Student: The target is a PilZ domain-containing protein from Microbacteriaceae.

Target sequence: MLRPVPPLPIRPDPEPAYRVPWHFDRTLERPRFALVNVGDEVLHAISLHLLGSGTMLSRAPVTVRPAERLSTTIRGDDLALDTILVVRWFRPDGGEYLWRVSF

Starting binder: SFSDAEKRRIADGAVAILRELVRRFKNGDVLPGEGMDEEQFARKLRRIEAYLDRIERTPAADLPDELVAALANTVQ

In silico complex, binder last:
Amino acid sequence: MLRPVPPLPIRPDPEPAYRVPWHFDRTLERPRFALVNVGDEVLHAISLHLLGSGTMLSRAPVTVRPAERLSTTIRGDDLALDTILVVRWFRPDGGEYLWRVSF
Amino acid sequence: SFSDAEKRRIADGAVAILRELVRRFKNGDVLPGEGMDEEQFARKLRRIEAYLDRIERTPAADLPDELVAALANTVQ
Repeated sequence: MLRPVPPLPIRPDPEPAYRVPWHFDRTLERPRFALVNVGDEVLHAISLHLLGSGTMLSRAPVTVRPAERLSTTIRGDDLALDTILVVRWFRPDGGEYLWRVSF
Repeated sequence: SFSDAEKRRIADGAVAILRELVRRFKNGDVLPGEGMDEEQFARKLRRIEAYLDRIERTPAADLPDELVAALANTVQ
């Protein structure tokens, strides 16, 4: 089952697929964690939420530039077992994104 | 400490936000990360929903201050 190559030789290149721009740094001494913006865009209105029994200090939404870190303090007896971190941000074009990560 | 009215307001607000996140997970609106396969995630999500039901059923007077403070962080 073959599909022919599209016949539009002068199309603009498609935009690259969007990749999650975060690295969640778990290597710090507890209870410290960090999110690193490993993409090439300024990320806006970042908010963090926990699902489960872990706890985190309140913070206002922030902007995180490429290569910048967002440090946070997250406490819990067994975060890997019972807690999910949810990261919400907006891209420069206004698109809203959610990402879930375990400890 | 929190008054009963403050406890109810904070808990209801936090539950509403977390239920919306759960809805978005179920709709596939949330990008997956490392550390959890989809079966483990589904099980954890069901546990979280049961936890939210429990908070909603708990009278404000019975909500511990520490729990309410943690929920307040959710509503920011």

All structures and outcomes here are computed predictions, with no assay behind them. What does P32M do in the binder?

Tutor: The modelled interface deteriorates, so the start remains the incumbent, our best so far. The backbone of loop residue P32 hydrogen-bonds to target W99. The methionine variant cannot be placed reliably, leaving the cause unclear.

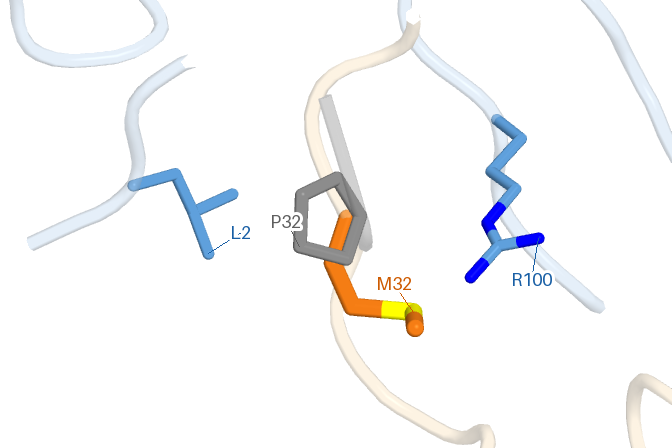
P32M near target L2 and R100, with the old side chain gray, the new one orange and target residues blue. Here and below, any dashes link polar atoms that lie close in one sampled model; some don't hold up in repeat predictions, and the text doesn't count them.

Student: What about L18E, in the first helix?

Tutor: A large predicted gain makes this the incumbent. Glutamate rests against target L51 as leucine does, and adds a hydrogen bond to the target's G52 backbone. Its carbon stem probably preserves the packing while its polar tip anchors the helix.

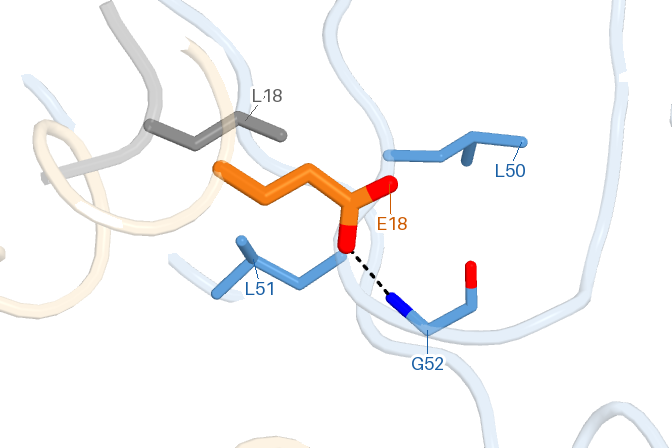
L18E beside target L50, L51 and G52.

Student: The next step combines M36S and A70K.

Tutor: The modelled interface improves, and both carry forward. In the third helix, alanine touches target T55, while the longer lysine also reaches S53 and hydrogen-bonds to the G52 backbone. In the loop, serine gives up methionine's contact with target S102 and only grazes R100. Lysine looks the likelier contributor, but this step cannot separate them.

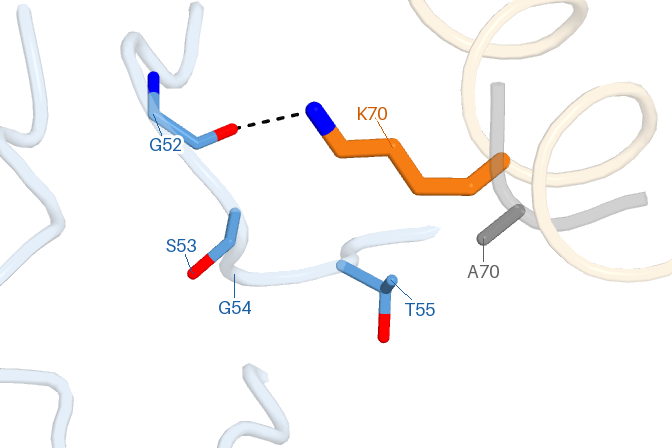
A70K beside target G52 through T55.

Student: And N73D?

Tutor: That brings a predicted loss. In the third helix, asparagine hydrogen-bonds to the target's M56 backbone and touches L57, whereas aspartate merely brushes M56. It may fall short because it cannot donate a hydrogen bond to a backbone carbonyl.

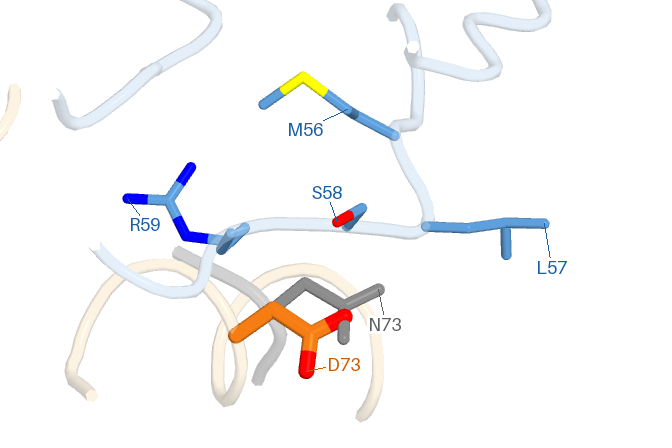
N73D near target M56, L57 and S58.

Student: How does E18H fare with N73Y?

Tutor: The modelled interface deteriorates. Histidine still touches target L51, and tyrosine target L57, but the bonds to the G52 and M56 backbones disappear, as does binder K70's bond to G52. Packing alone seems a poor replacement, though neither substitution can be singled out.

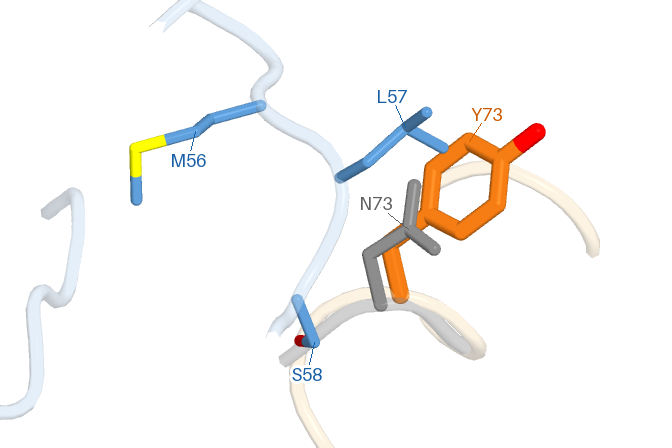
N73Y beside target M56, L57 and S58.

Student: What happens with L31D and P32K in the loop?

Tutor: The predicted loss is large. L31 nestles against target V20 and W99 and pairs its backbone with L98 and R100. Aspartate keeps only the R100 bond and touches target L2 instead. Lysine retains proline's bond to target W99 and meets R100, while binder R24 loses its salt bridge to target E96. Lost hydrophobic packing is one plausible cause.

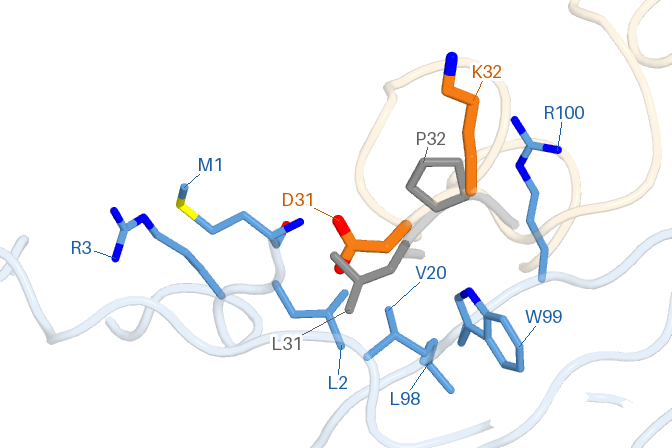
L31D and P32K near target L2, V20 and L98 through R100.

Student: And P32E alone?

Tutor: The modelled interface deteriorates sharply. Proline's backbone bond to target W99 gives way to a complex too uncertain to interpret, so contacts cannot explain the result.

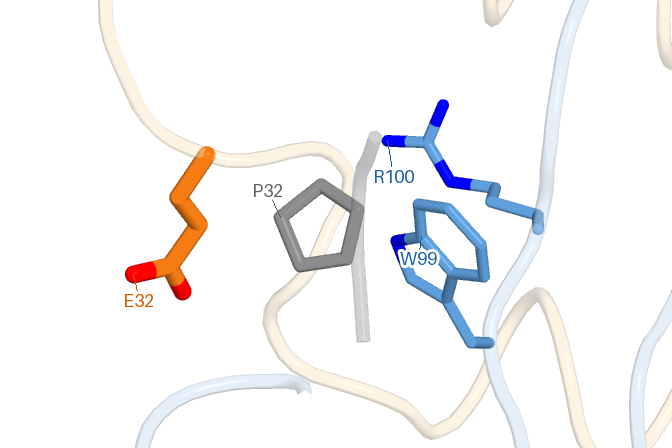
P32E laid onto the earlier design's pose, beside target W99 and R100.

Student: Suppose the binder takes L31W and Y51L.

Tutor: The prediction is essentially unchanged, and the incumbent stays. Tryptophan keeps L31's contacts and extends to target Y18 and R19. In the second helix, replacing tyrosine removes contact with target G52 and S53, including a hydrogen bond. These effects might cancel, or each might be small.

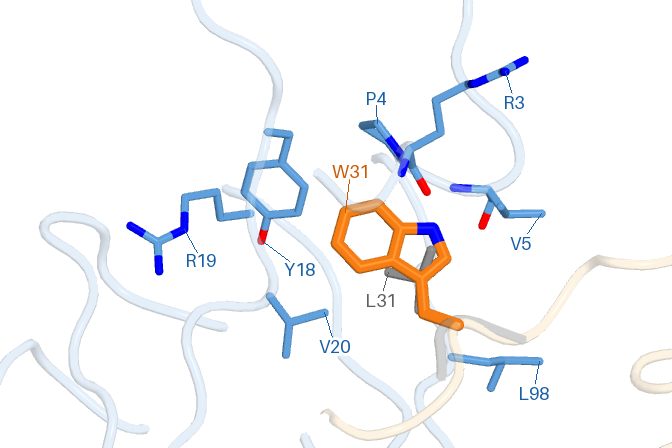
L31W near target Y18, R19, V20 and L98.

Student: What does F41T do, in the second helix?

Tutor: It gives a predicted gain and becomes the incumbent. Phenylalanine lies against target I84 and R100. Threonine lets go of I84 but hydrogen-bonds to R100, suggesting that a small polar partner suits this arginine. Binder V22 also comes against target L51.

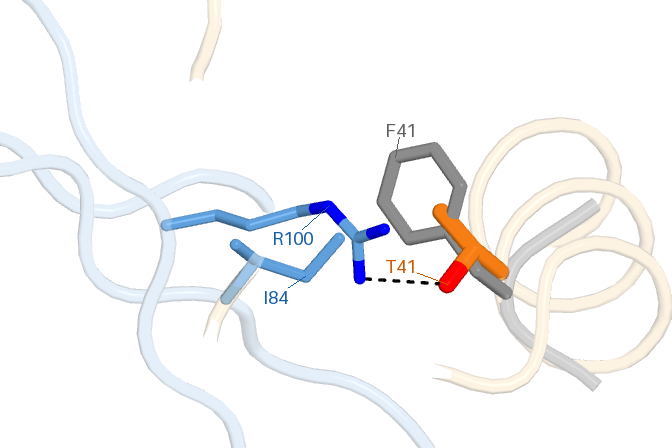
F41T beside target I84 and R100.

Student: How about S36D?

Tutor: The modelled interface holds level, so serine stays. By now it hydrogen-bonds to target R100, while aspartate bonds through its backbone to R100 and S102. Losses elsewhere, including binder E18's bond to target G52, may offset that.

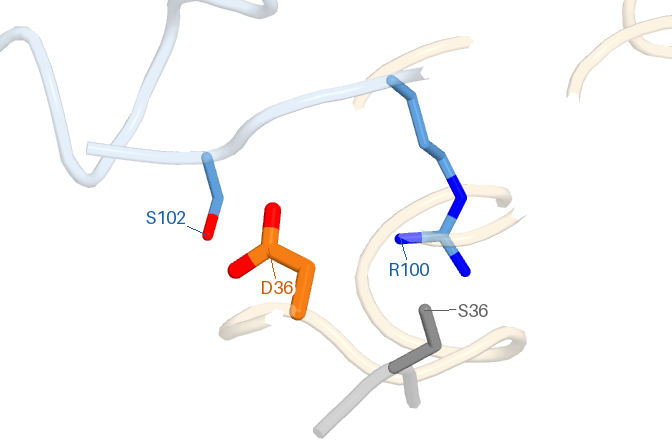
S36D near target R100 and S102, with the old binder laid onto the new pose.

Student: And Y51N in the binder?

Tutor: There is no clear predicted change, and tyrosine is retained. Asparagine makes no lasting contact where tyrosine reaches target G52 and S53, so those contacts appear dispensable.

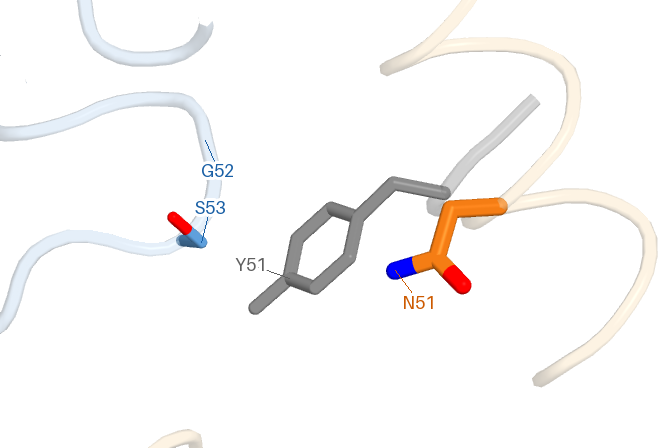
Y51N near target G52 and S53.

Student: What comes of F25L, in the first helix?

Tutor: It brings neither a predicted gain nor a loss, and the incumbent stands. The ring touches target L51, I84, V86 and R100, while leucine reaches only R100. Binder K44 gains a bond to target S102, but the contacts do not clearly explain this tolerance.

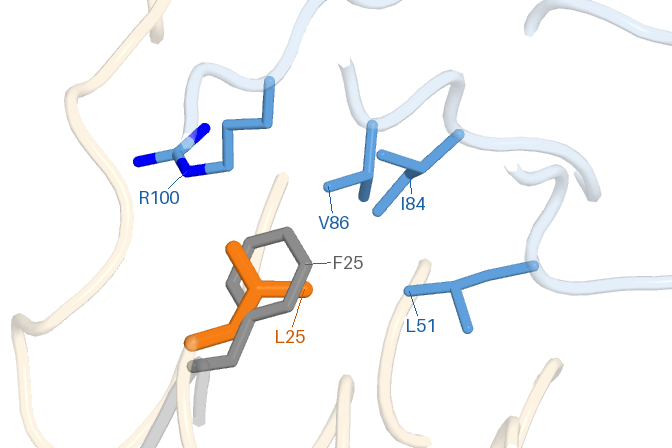
F25L among target L51, I84, V86 and R100.

Student: The next step is K70S.

Tutor: The modelled interface deteriorates greatly. Lysine hydrogen-bonds to the target backbone at G52 and G54 and touches S53 and T55, whereas serine keeps only T55. It is presumably too short to reach those carbonyls, which supports a role for lysine in the earlier paired gain.

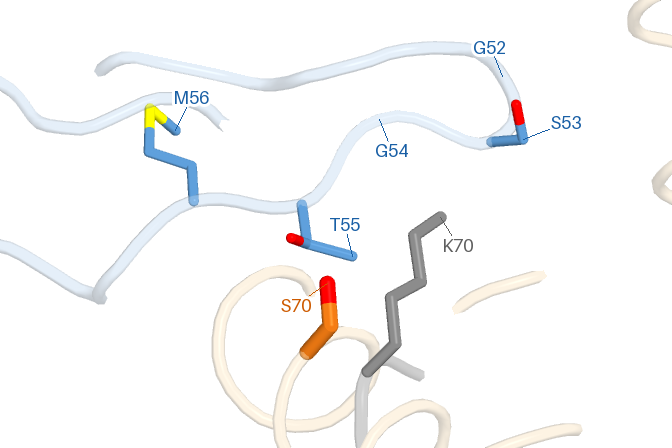
K70S beside target G52 through M56.

Student: What about L31P?

Tutor: A predicted loss follows. Leucine's packing against target V20 and W99 gives way to contact with L2, and the backbone bond to L98 goes while that to R100 survives. Proline lacks an amide hydrogen, which probably compounds the lost packing.

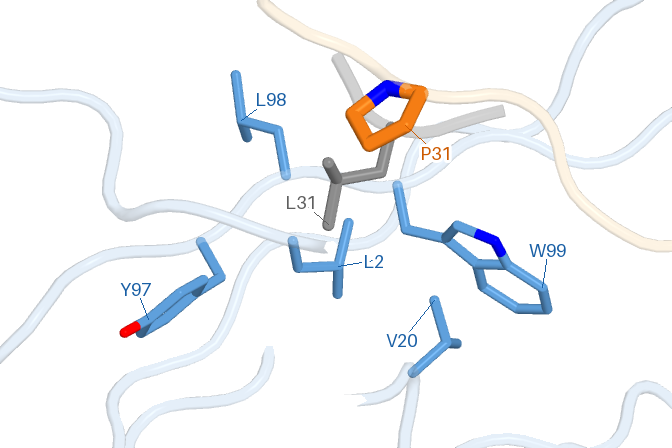
L31P near target L2, V20, L98 and W99.

Student: How does P32M fare on the present incumbent?

Tutor: This time the modelled interface is about the same, and proline stays. Methionine leans on target R100, perhaps compensating for lost backbone bonds from binder position 32 to W99 and from binder G33 to R100. Its effect seems to depend on the surrounding design.

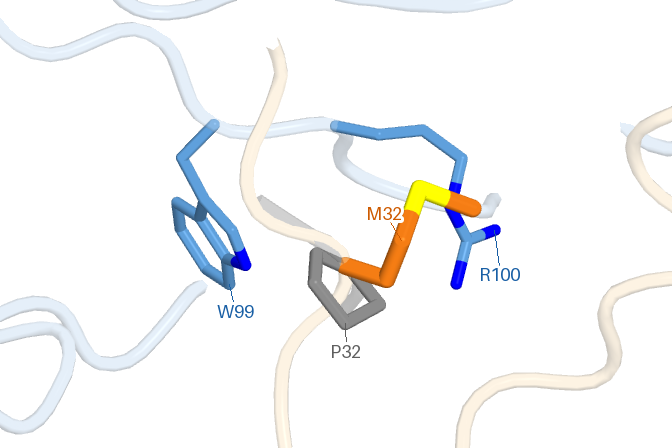
P32M beside target W99 and R100.

Student: And L31D with P32K on this incumbent?

Tutor: Again the predicted loss is large. Here the backbone bonds survive, aspartate touches target W99 and lysine touches R100, yet contact with target V20 is gone. Charge on a hydrophobic patch could be responsible, as could lysine beside arginine.

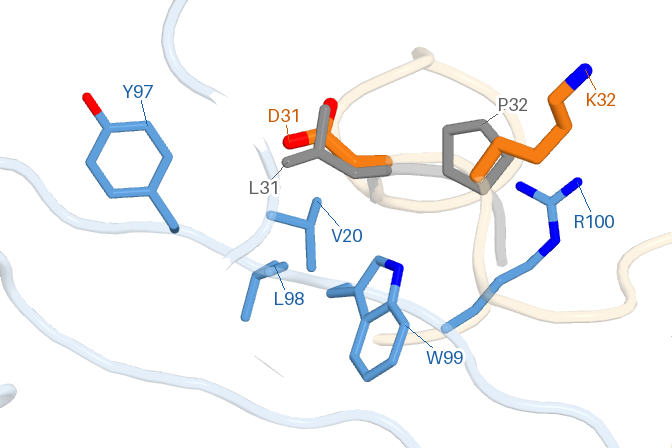
L31D and P32K near target V20 and Y97 through R100.

Student: What does K44E do, in the second helix?

Tutor: The modelled interface deteriorates. Lysine hydrogen-bonds to the target backbone at A80 and T83 and lies along L81 and I84. Glutamate trades all that for a salt bridge with target R100, apparently too little to replace a donor at the end of the target's short helix.

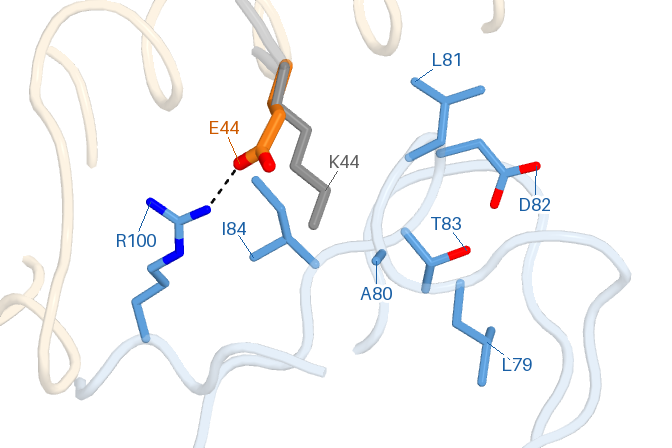
K44E near target L79 through I84 and R100.

Student: Which design comes out best overall?

Tutor: The one carrying L18E, M36S, F41T and A70K, a large predicted gain over the start with a confidently modelled interface.

Its sequence: SFSDAEKRRIADGAVAIERELVRRFKNGDVLPGEGSDEEQTARKLRRIEAYLDRIERTPAADLPDELVAKLANTVQ

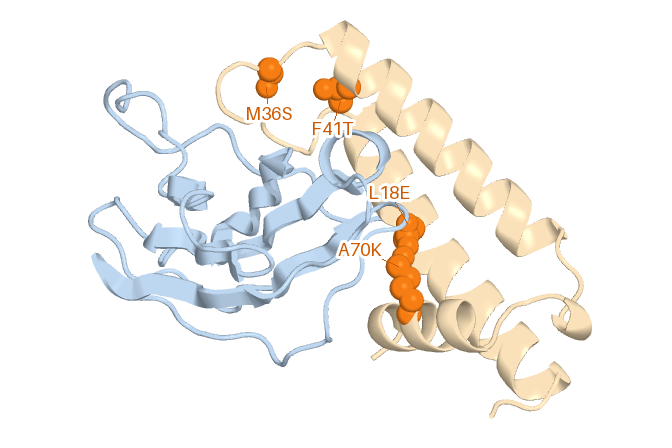
The final complex, with the target pale blue, the binder pale orange and side chains that differ from the start as orange spheres.

Student: So what does this target want from a binder?

Tutor: The predictions favor polar side chains that reach the target's backbone: binder E18 at G52, binder K70 at G52 and G54, and binder K44 at A80 and T83. Beside target R100, they prefer a small hydrogen-bonding threonine to phenylalanine at binder position 41.

They also favor a binder loop that pairs with the target strand from L98 to R100, with a sizeable hydrophobic residue at 31 covering target V20 and W99, and proline as the safest choice at 32. Binder positions 25, 36 and 51 look more forgiving.

In the binder, they argue against a short side chain at 70, acidic residues at 32, 44 or 73, proline at 31, and the pairs L31D with P32K and E18H with N73Y.